# A nanobody against a HicA family toxin

The surface this nanobody covers consists of a helix, neighbouring strands and nearby loops, with hydrophobic side chains lying among basic ones. It belongs to a type II toxin-antitoxin system HicA family toxin from a Planctomycetota bacterium.

Target: MSKGRGIPSLKLRSILKVLTAAGFIPLRTRGSHTFFHHPDCRRLTVSLHPSAEAGPPIVKKIIRDAGLTEAQFLELL

Starting nanobody: QVQLQESGGGLVQAGGSLRLSCAASGTLDDVLAKGWYRQAPGKEREFVAAITPGRKIFYADSVKGRFTISRDNAKNTVYLQMNSLKPEDTAVYYCAVFQITDKSDGFYAYWGQGTQVTVSS

Predicted starting complex, target first:
């Protein structure tokens, strides 16, 4: 097992804060989808109900879609 | 509720400068970002600049080095200093605030009504 922390379960609030710190600005929601843009023209969509918690597999997908390493994500948390 | 009021737009010659202000009224708790967007006639609204609570600042490539975003938290105001203006900067400029709500762990996007910036050659 690595000494570092694994990816935790997170609520949408925490995910929004990390993504915004990485430059992904949330623009709108449609249903469970939150749409982000980045100044470098990347787009990102996160599918998470407002009251739900994303488990590690979902969080890991979001990290990959944002182009972050897990270490970078955890440092912004 | 949050209401946003932009000011400082107008007509300016190419190479000139303008400073836009966006004053917010109401409660600004749990802000994710504050920013500026613009929309030229016949084009989609595009990102210009944003500032986050951690003081990270982001600019569109087209304005880097010419525009500066800043804020005055005591006045609940965000600014956009626009230097070396070009005719292609002509647009309606919108202030935006993205706020986390305590309800349903969501967020709200608040938009101002916009202020016209016209850069003549």

All structures and binding outcomes here come from computation, not measurement. Numbering is sequential along each chain, with no antibody scheme. Each mutant alters the binder and is compared with the baseline, the best design so far.

## Mutant 1: glutamate in place of Asp30, threonine in place of Ser104, tyrosine in place of Phe107

Asp30, in CDR1, forms a salt bridge with target Arg13. In CDR3, Ser104 grazes target Pro50, while Phe107 packs against target Leu16, Pro26 through Thr29, and Thr34. Predicted affinity falls, so the baseline stands.

Glu30 adds a bridge to target Lys17, and Thr104 remains peripheral. Tyr107 hydrogen-bonds to the target's Arg28 backbone but packs only against Pro26 and Arg28. That lost packing may explain the decline.

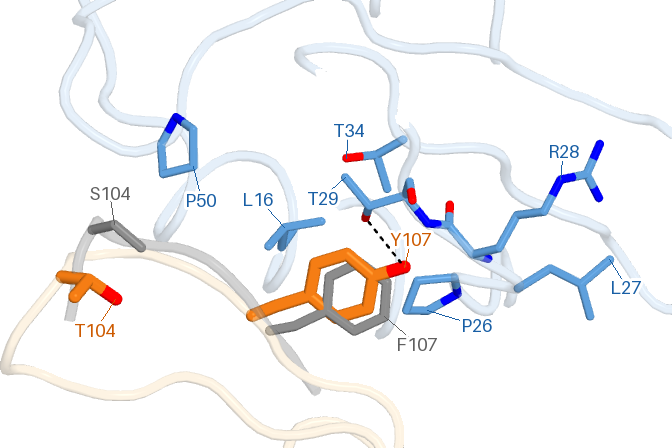
Tyr107 and Thr104 near target Leu16, Pro26 through Thr29, and Pro50, with old side chains gray, new ones orange and target residues blue. Dashes in these pictures mark polar contacts in a single prediction; some don't hold up in repeat predictions, and the text doesn't count them.

## Mutant 2: isoleucine in place of Leu32, leucine in place of Tyr59

Leu32, in CDR1, rests on target Leu16, Lys17, Thr20 and Pro26. Tyr59, in CDR2, brushes target Pro39. Given these changes, the nanobody is predicted to bind far worse, and both are dropped.

No reliable pose emerges. Isoleucine branches closer to the backbone than leucine and may fit poorly, though Leu59 could also contribute.

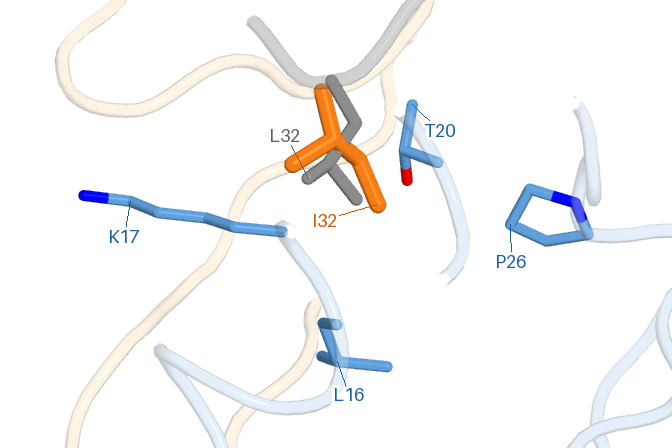
Isoleucine in place of Leu32, with target Leu16, Lys17, Thr20 and Pro26.

## Mutant 3: tyrosine in place of Phe58, leucine in place of Phe98

Phe58, in CDR2, covers target Ala22, Gly23 and Pro39. Phe98, in CDR3, lies against the target strand at Ile25, Pro26 and Leu27. With both changes applied, modelled binding is reduced, and neither is kept.

The complex is too uncertain to interpret. Leucine may cover the strand less well than a ring, but the changes cannot be separated.

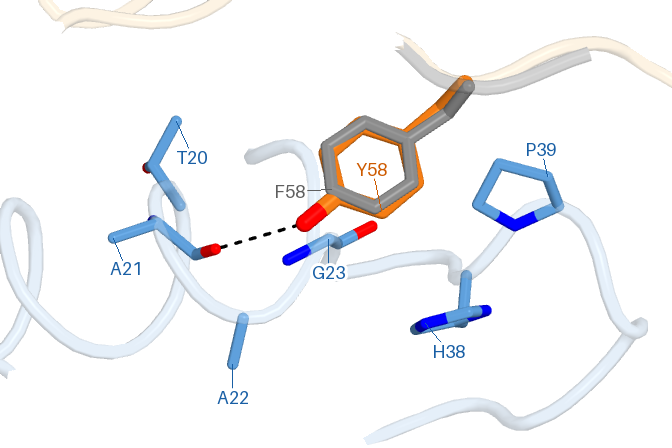
Tyrosine in place of Phe58, with target Thr20 through Gly23, His38 and Pro39.

## Mutant 4: glutamate in place of Asp30

Asp30 pairs with target Arg13. When this change comes alone, predicted binding stays about where it was, and the baseline remains.

The longer acid reaches both Arg13 and Lys17 on the target, but exposed salt bridges often add little. This points to the other changes as the trouble in mutant 1.

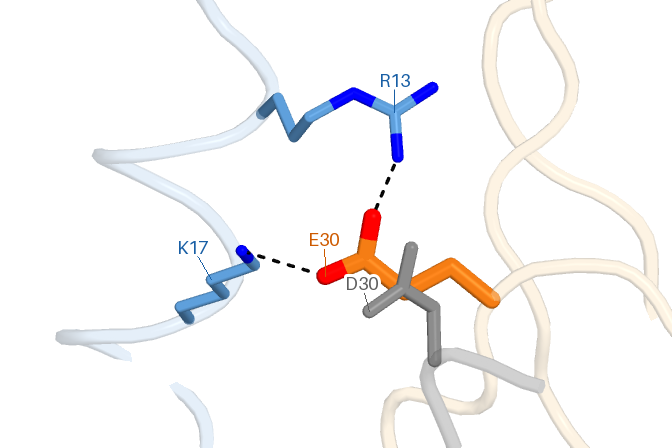
Glutamate in place of Asp30, with target Arg13 and Lys17.

## Mutant 5: leucine in place of Phe58, asparagine in place of Asp102

Phe58 covers target Ala22, Gly23 and Pro39, and Asp102, in CDR3, bridges to target Arg13. Computed affinity worsens, so the pair is discarded.

The binder's placement is unresolved. Losing either the ring or the negative charge could be responsible.

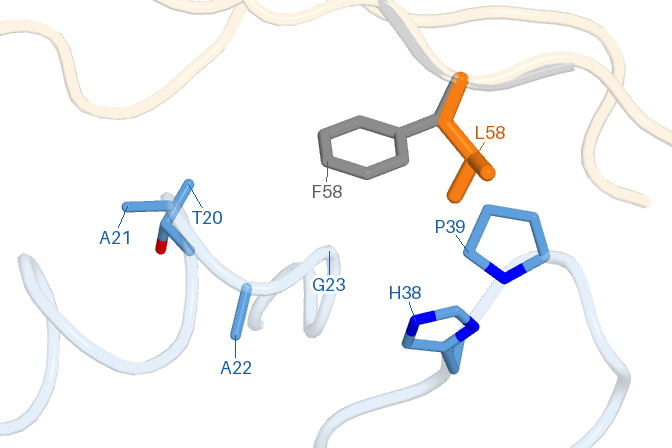
Leucine in place of Phe58, laid onto the earlier pose, with target Thr20 through Gly23, His38 and Pro39.

## Mutant 6: asparagine in place of Leu32, serine in place of Asp105

Leu32 packs against the target helix and Pro26. Asp105, in CDR3, skims target Lys11 through Arg13, Pro50 and Ser51. With these changes the nanobody is predicted to bind worse, and the baseline holds.

Asn32 makes no lasting contact, and Ser105 meets target Thr29. Binder Asp102 gains packing against target Arg13, while binder Asp30 loses its bridge there. A polar amide is probably a poor substitute for leucine's hydrophobic contact.

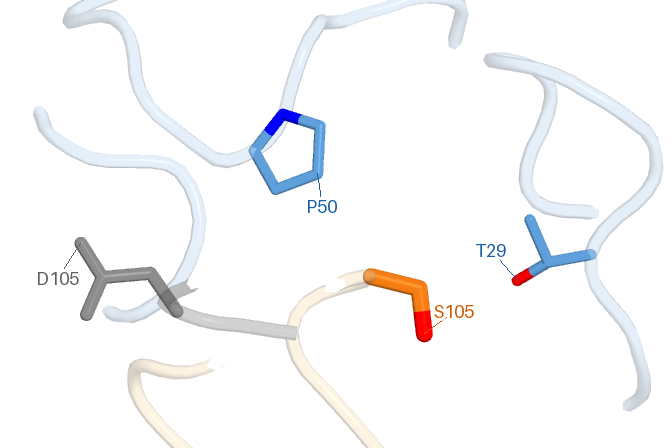
Serine in place of Asp105, with the old binder laid onto the new pose, near target Thr29 and Pro50.

## Mutant 7: threonine in place of Ile100, tyrosine in place of Phe107

Ile100, in CDR3, leans on target Arg13 and Lys17, and Phe107 spans target Leu16 and the strands. Binding is expected to weaken, and both changes are set aside.

There is no dependable pose. Both add hydroxyls at packing positions, and Tyr107 has now accompanied two declines without being tested alone.

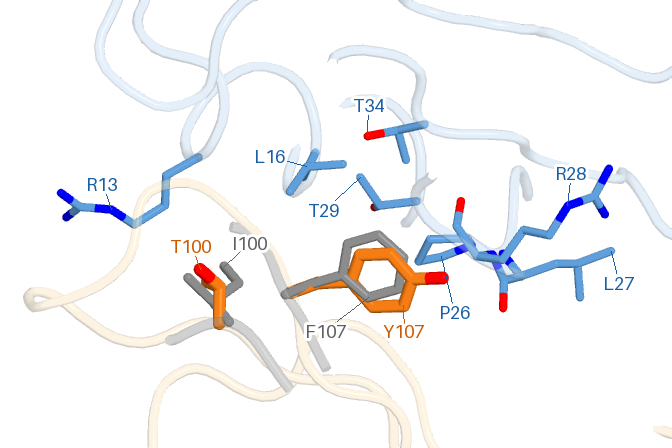
Thr100 and Tyr107 with target Arg13, Leu16, Pro26 through Thr29, and Thr34.

## Mutant 8: serine in place of Gly106

Gly106, in CDR3, only grazes target Leu12 and Pro50. Here predicted binding gets better, and Ser106 enters the baseline.

The serine itself merely brushes target Pro50. However, binder Thr101 gains a backbone hydrogen bond to target Arg13, and binder Asp105 bridges to the same arginine. Replacing flexible glycine probably steadies the loop.

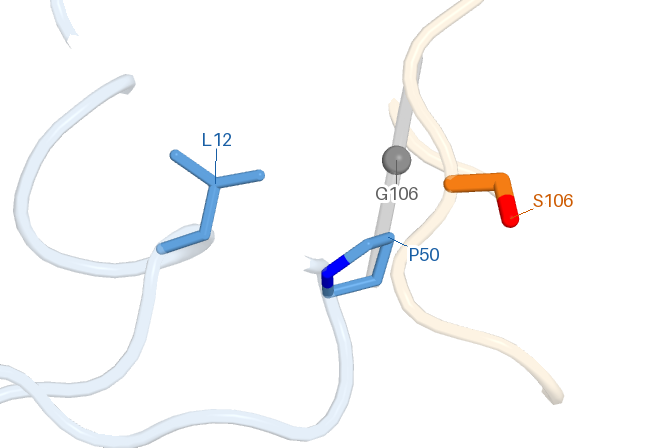
Serine in place of Gly106, with target Leu12 and Pro50.

## Mutant 9: tyrosine in place of Phe58, proline in place of Phe107, leucine in place of Ala109

Phe58 covers target Ala22, Gly23 and Pro39, and Phe107 now lies on target Pro26, Leu27 and Arg28. Ala109, in CDR3, just reaches target Leu27. Predicted affinity improves, and all three are carried forward.

The pose shifts. Tyr58 keeps the ring's packing and hydrogen-bonds to the target backbone at Ala21 and Gly23. Pro107 settles against target Leu12 and Leu16, while Leu109 takes over Phe107's strand contacts. Framework Tyr37 trades its hydrogen bond to target His37 for one to the Pro26 backbone. Covering both helix and strand may explain the gain, but no single change can claim it.

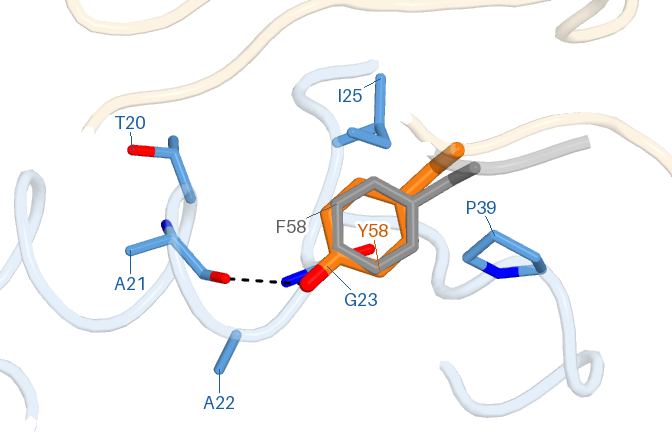
Tyrosine in place of Phe58, with target Thr20 through Gly23, Ile25 and Pro39.

## Mutant 10: phenylalanine in place of Ile100

Ile100 now packs against target Arg13. Given the ring, the nanobody is expected to bind about as before, so isoleucine stays.

Phe100 also reaches target Leu12 and Leu16, but binder Thr101 and Asp102 lose their polar bonds to target Arg13. The gains and losses appear to cancel.

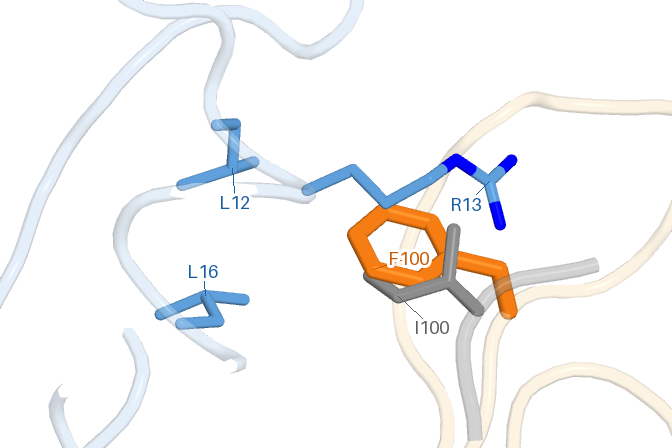
Phenylalanine in place of Ile100, with target Leu12, Arg13 and Leu16.

## Mutant 11: valine in place of Leu32, tyrosine in place of Asp105, glycine in place of Ser106

Leu32 packs against target Leu16, Lys17 and Thr20, with a backbone hydrogen bond to Thr20. Asp105 bridges to target Arg13 and rests on Pro50, which Ser106 grazes. With these changes, computed binding is much reduced, and none is retained.

Val32 touches only target Lys17, Tyr105 forms no bridge, and binder Thr101 loses its hydrogen bond. A shorter side chain, a missing charge and a looser loop could each contribute.

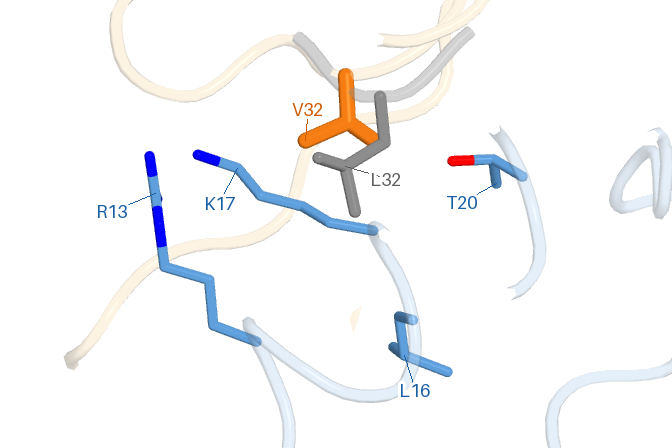
Valine in place of Leu32, with target Arg13, Leu16, Lys17 and Thr20.

## Mutant 12: leucine in place of Ala33, glutamate in place of Asp105

Ala33, in CDR1, hardly reaches target Pro26, while Asp105 engages target Arg13 and Pro50. For this pair, modelled binding gets better, giving a new baseline.

Leu33 packs against target Ile25 and Pro26. Glu105 makes only glancing contacts, and binder Thr101 loses its hydrogen bond. Added hydrophobic packing is the likelier source of the gain, though it is not isolated.

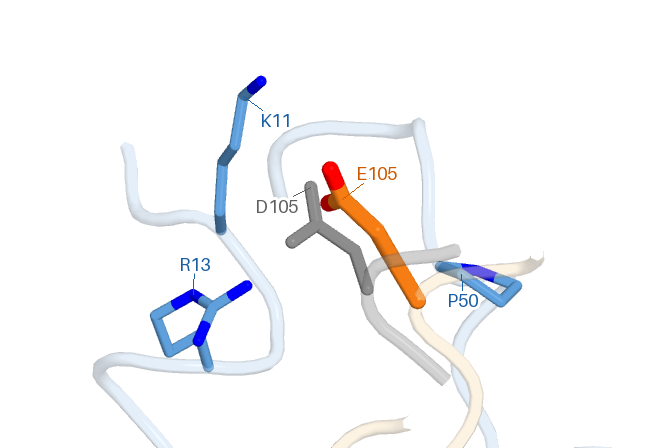
Glutamate in place of Asp105, with target Lys11, Arg13 and Pro50.

## Mutant 13: glutamate in place of Asp30, lysine in place of Leu33, leucine in place of Ile100

Asp30 and Ile100 both contact target Arg13, and Leu33 covers target Ile25 and Pro26. Predicted affinity drops sharply, so the baseline is unchanged.

No trustworthy pose is found. Lysine's charge probably clashes with this nonpolar patch, although Leu100 may share the blame.

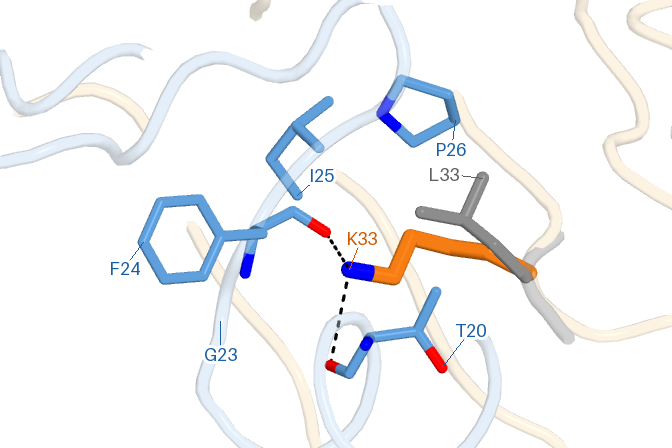
Lysine in place of Leu33, with target Thr20 and Gly23 through Pro26.

## Mutant 14: glutamate in place of Asp30, valine in place of Leu33

Asp30 packs against and bridges to target Arg13, while Leu33 sits on target Ile25 and Pro26. Given these changes, the nanobody is predicted to bind better, and both are adopted.

Glu30 preserves the arginine contacts, and Val33 nestles against target Thr20 and Pro26. Binder Phe47 and Ala50 gain packing on target Pro39 and Ile25, respectively, and binder Thr101 recovers its hydrogen bond. Since Glu30 alone was neutral earlier, a better fit by the smaller valine is plausible.

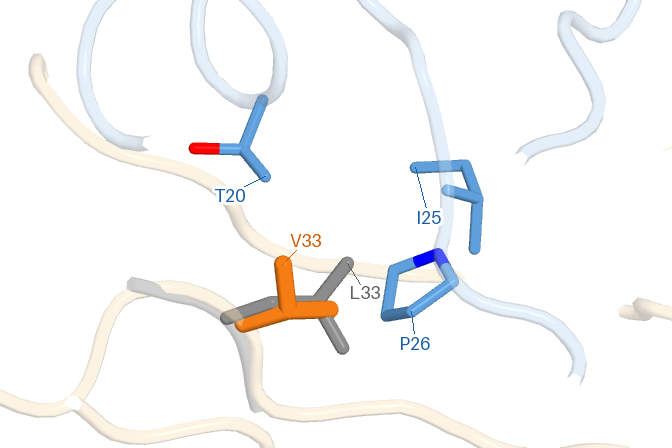
Valine in place of Leu33, with target Thr20, Ile25 and Pro26.

## Mutant 15: phenylalanine in place of Tyr59, methionine in place of Phe98, tryptophan in place of Ile100

Tyr59 brushes target Pro39, and Ile100 rests on target Arg13. Phe98 now contacts target Leu16, Thr20, Pro26, Thr34 and Phe36. With these changes applied, binding is expected to be far weaker, and they are abandoned.

Phe59 stays marginal, and Met98 retains only target Pro26 and Thr34. Trp100 spreads onto target Leu12 and Leu16, while binder Thr101, Glu105 and Pro107 lose contacts. The missing central ring and a crowded loop are both possible causes.

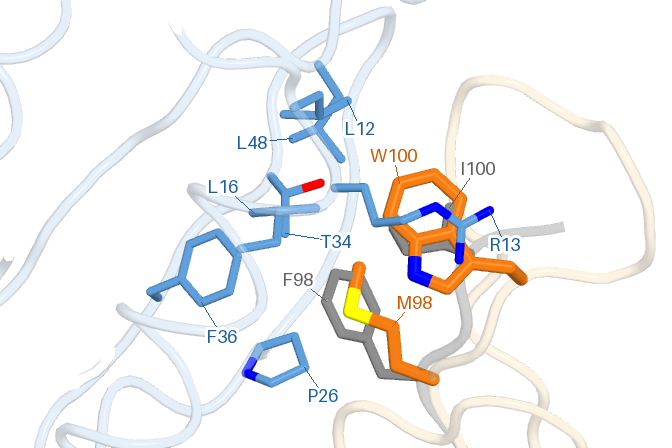
Met98 and Trp100 with target Leu12, Arg13, Leu16, Pro26, Thr34 and Phe36.

## Mutant 16: threonine in place of Ile57, phenylalanine in place of Ile100

Ile57, in CDR2, has no lasting target contact, and Ile100 packs against target Arg13. Here predicted binding gets much worse, so the baseline stands.

Thr57 makes no steady contact either, and Phe100 stays on the arginine. However, binder Thr52 loses its hold on target Thr20, and binder Pro53 leaves target Lys17. Phe100 was tolerated in an earlier baseline, so Thr57 may be disturbing CDR2 indirectly.

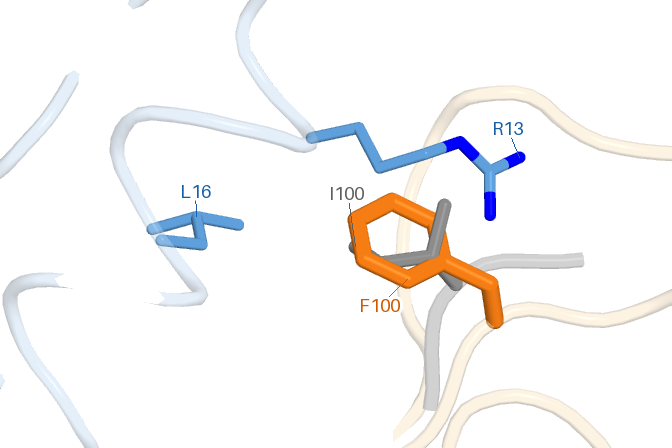
Phenylalanine in place of Ile100, with target Arg13 and Leu16.

## What this target wants

The best design is mutant 14, with a confidently modelled interface and far better predicted binding than the start. It carries Glu30, Val33, Tyr58, Glu105, Ser106, Pro107 and Leu109.

Final nanobody: QVQLQESGGGLVQAGGSLRLSCAASGTLDEVLVKGWYRQAPGKEREFVAAITPGRKIYYADSVKGRFTISRDNAKNTVYLQMNSLKPEDTAVYYCAVFQITDKSESPYLYWGQGTQVTVSS

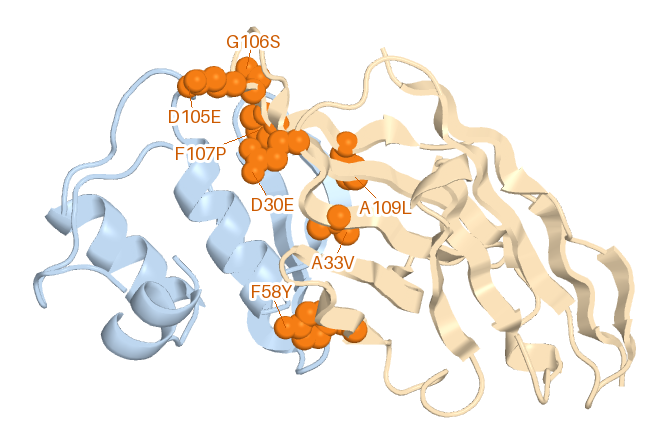
The final complex, with the target pale blue, the binder pale orange and side chains that differ from the start as orange spheres.

The predictions favor hydrophobic coverage of the target's helix and adjoining strands. Binder Phe98 supplies a central ring, supported by Leu32, Pro107 and Leu109, with a compact nonpolar residue at 33 against target Thr20 and Pro26. Framework Tyr37 and Phe47 cover target Ile25. Binder Tyr58 combines ring packing with hydrogen bonds to the target backbone, and binder Thr52 bonds to the backbone of target Thr20.

At the basic edge, the predictions favor acids at binder positions 30 and 105, facing target Arg13 and Lys11, and serine over glycine at 106. Extra bulk at binder position 100 shows no benefit.

Binder changes to avoid include replacing Leu32 or Phe98, lysine at 33, tyrosine at 107 and threonine at 57. Each was tested only alongside other changes, so these warnings remain inferences.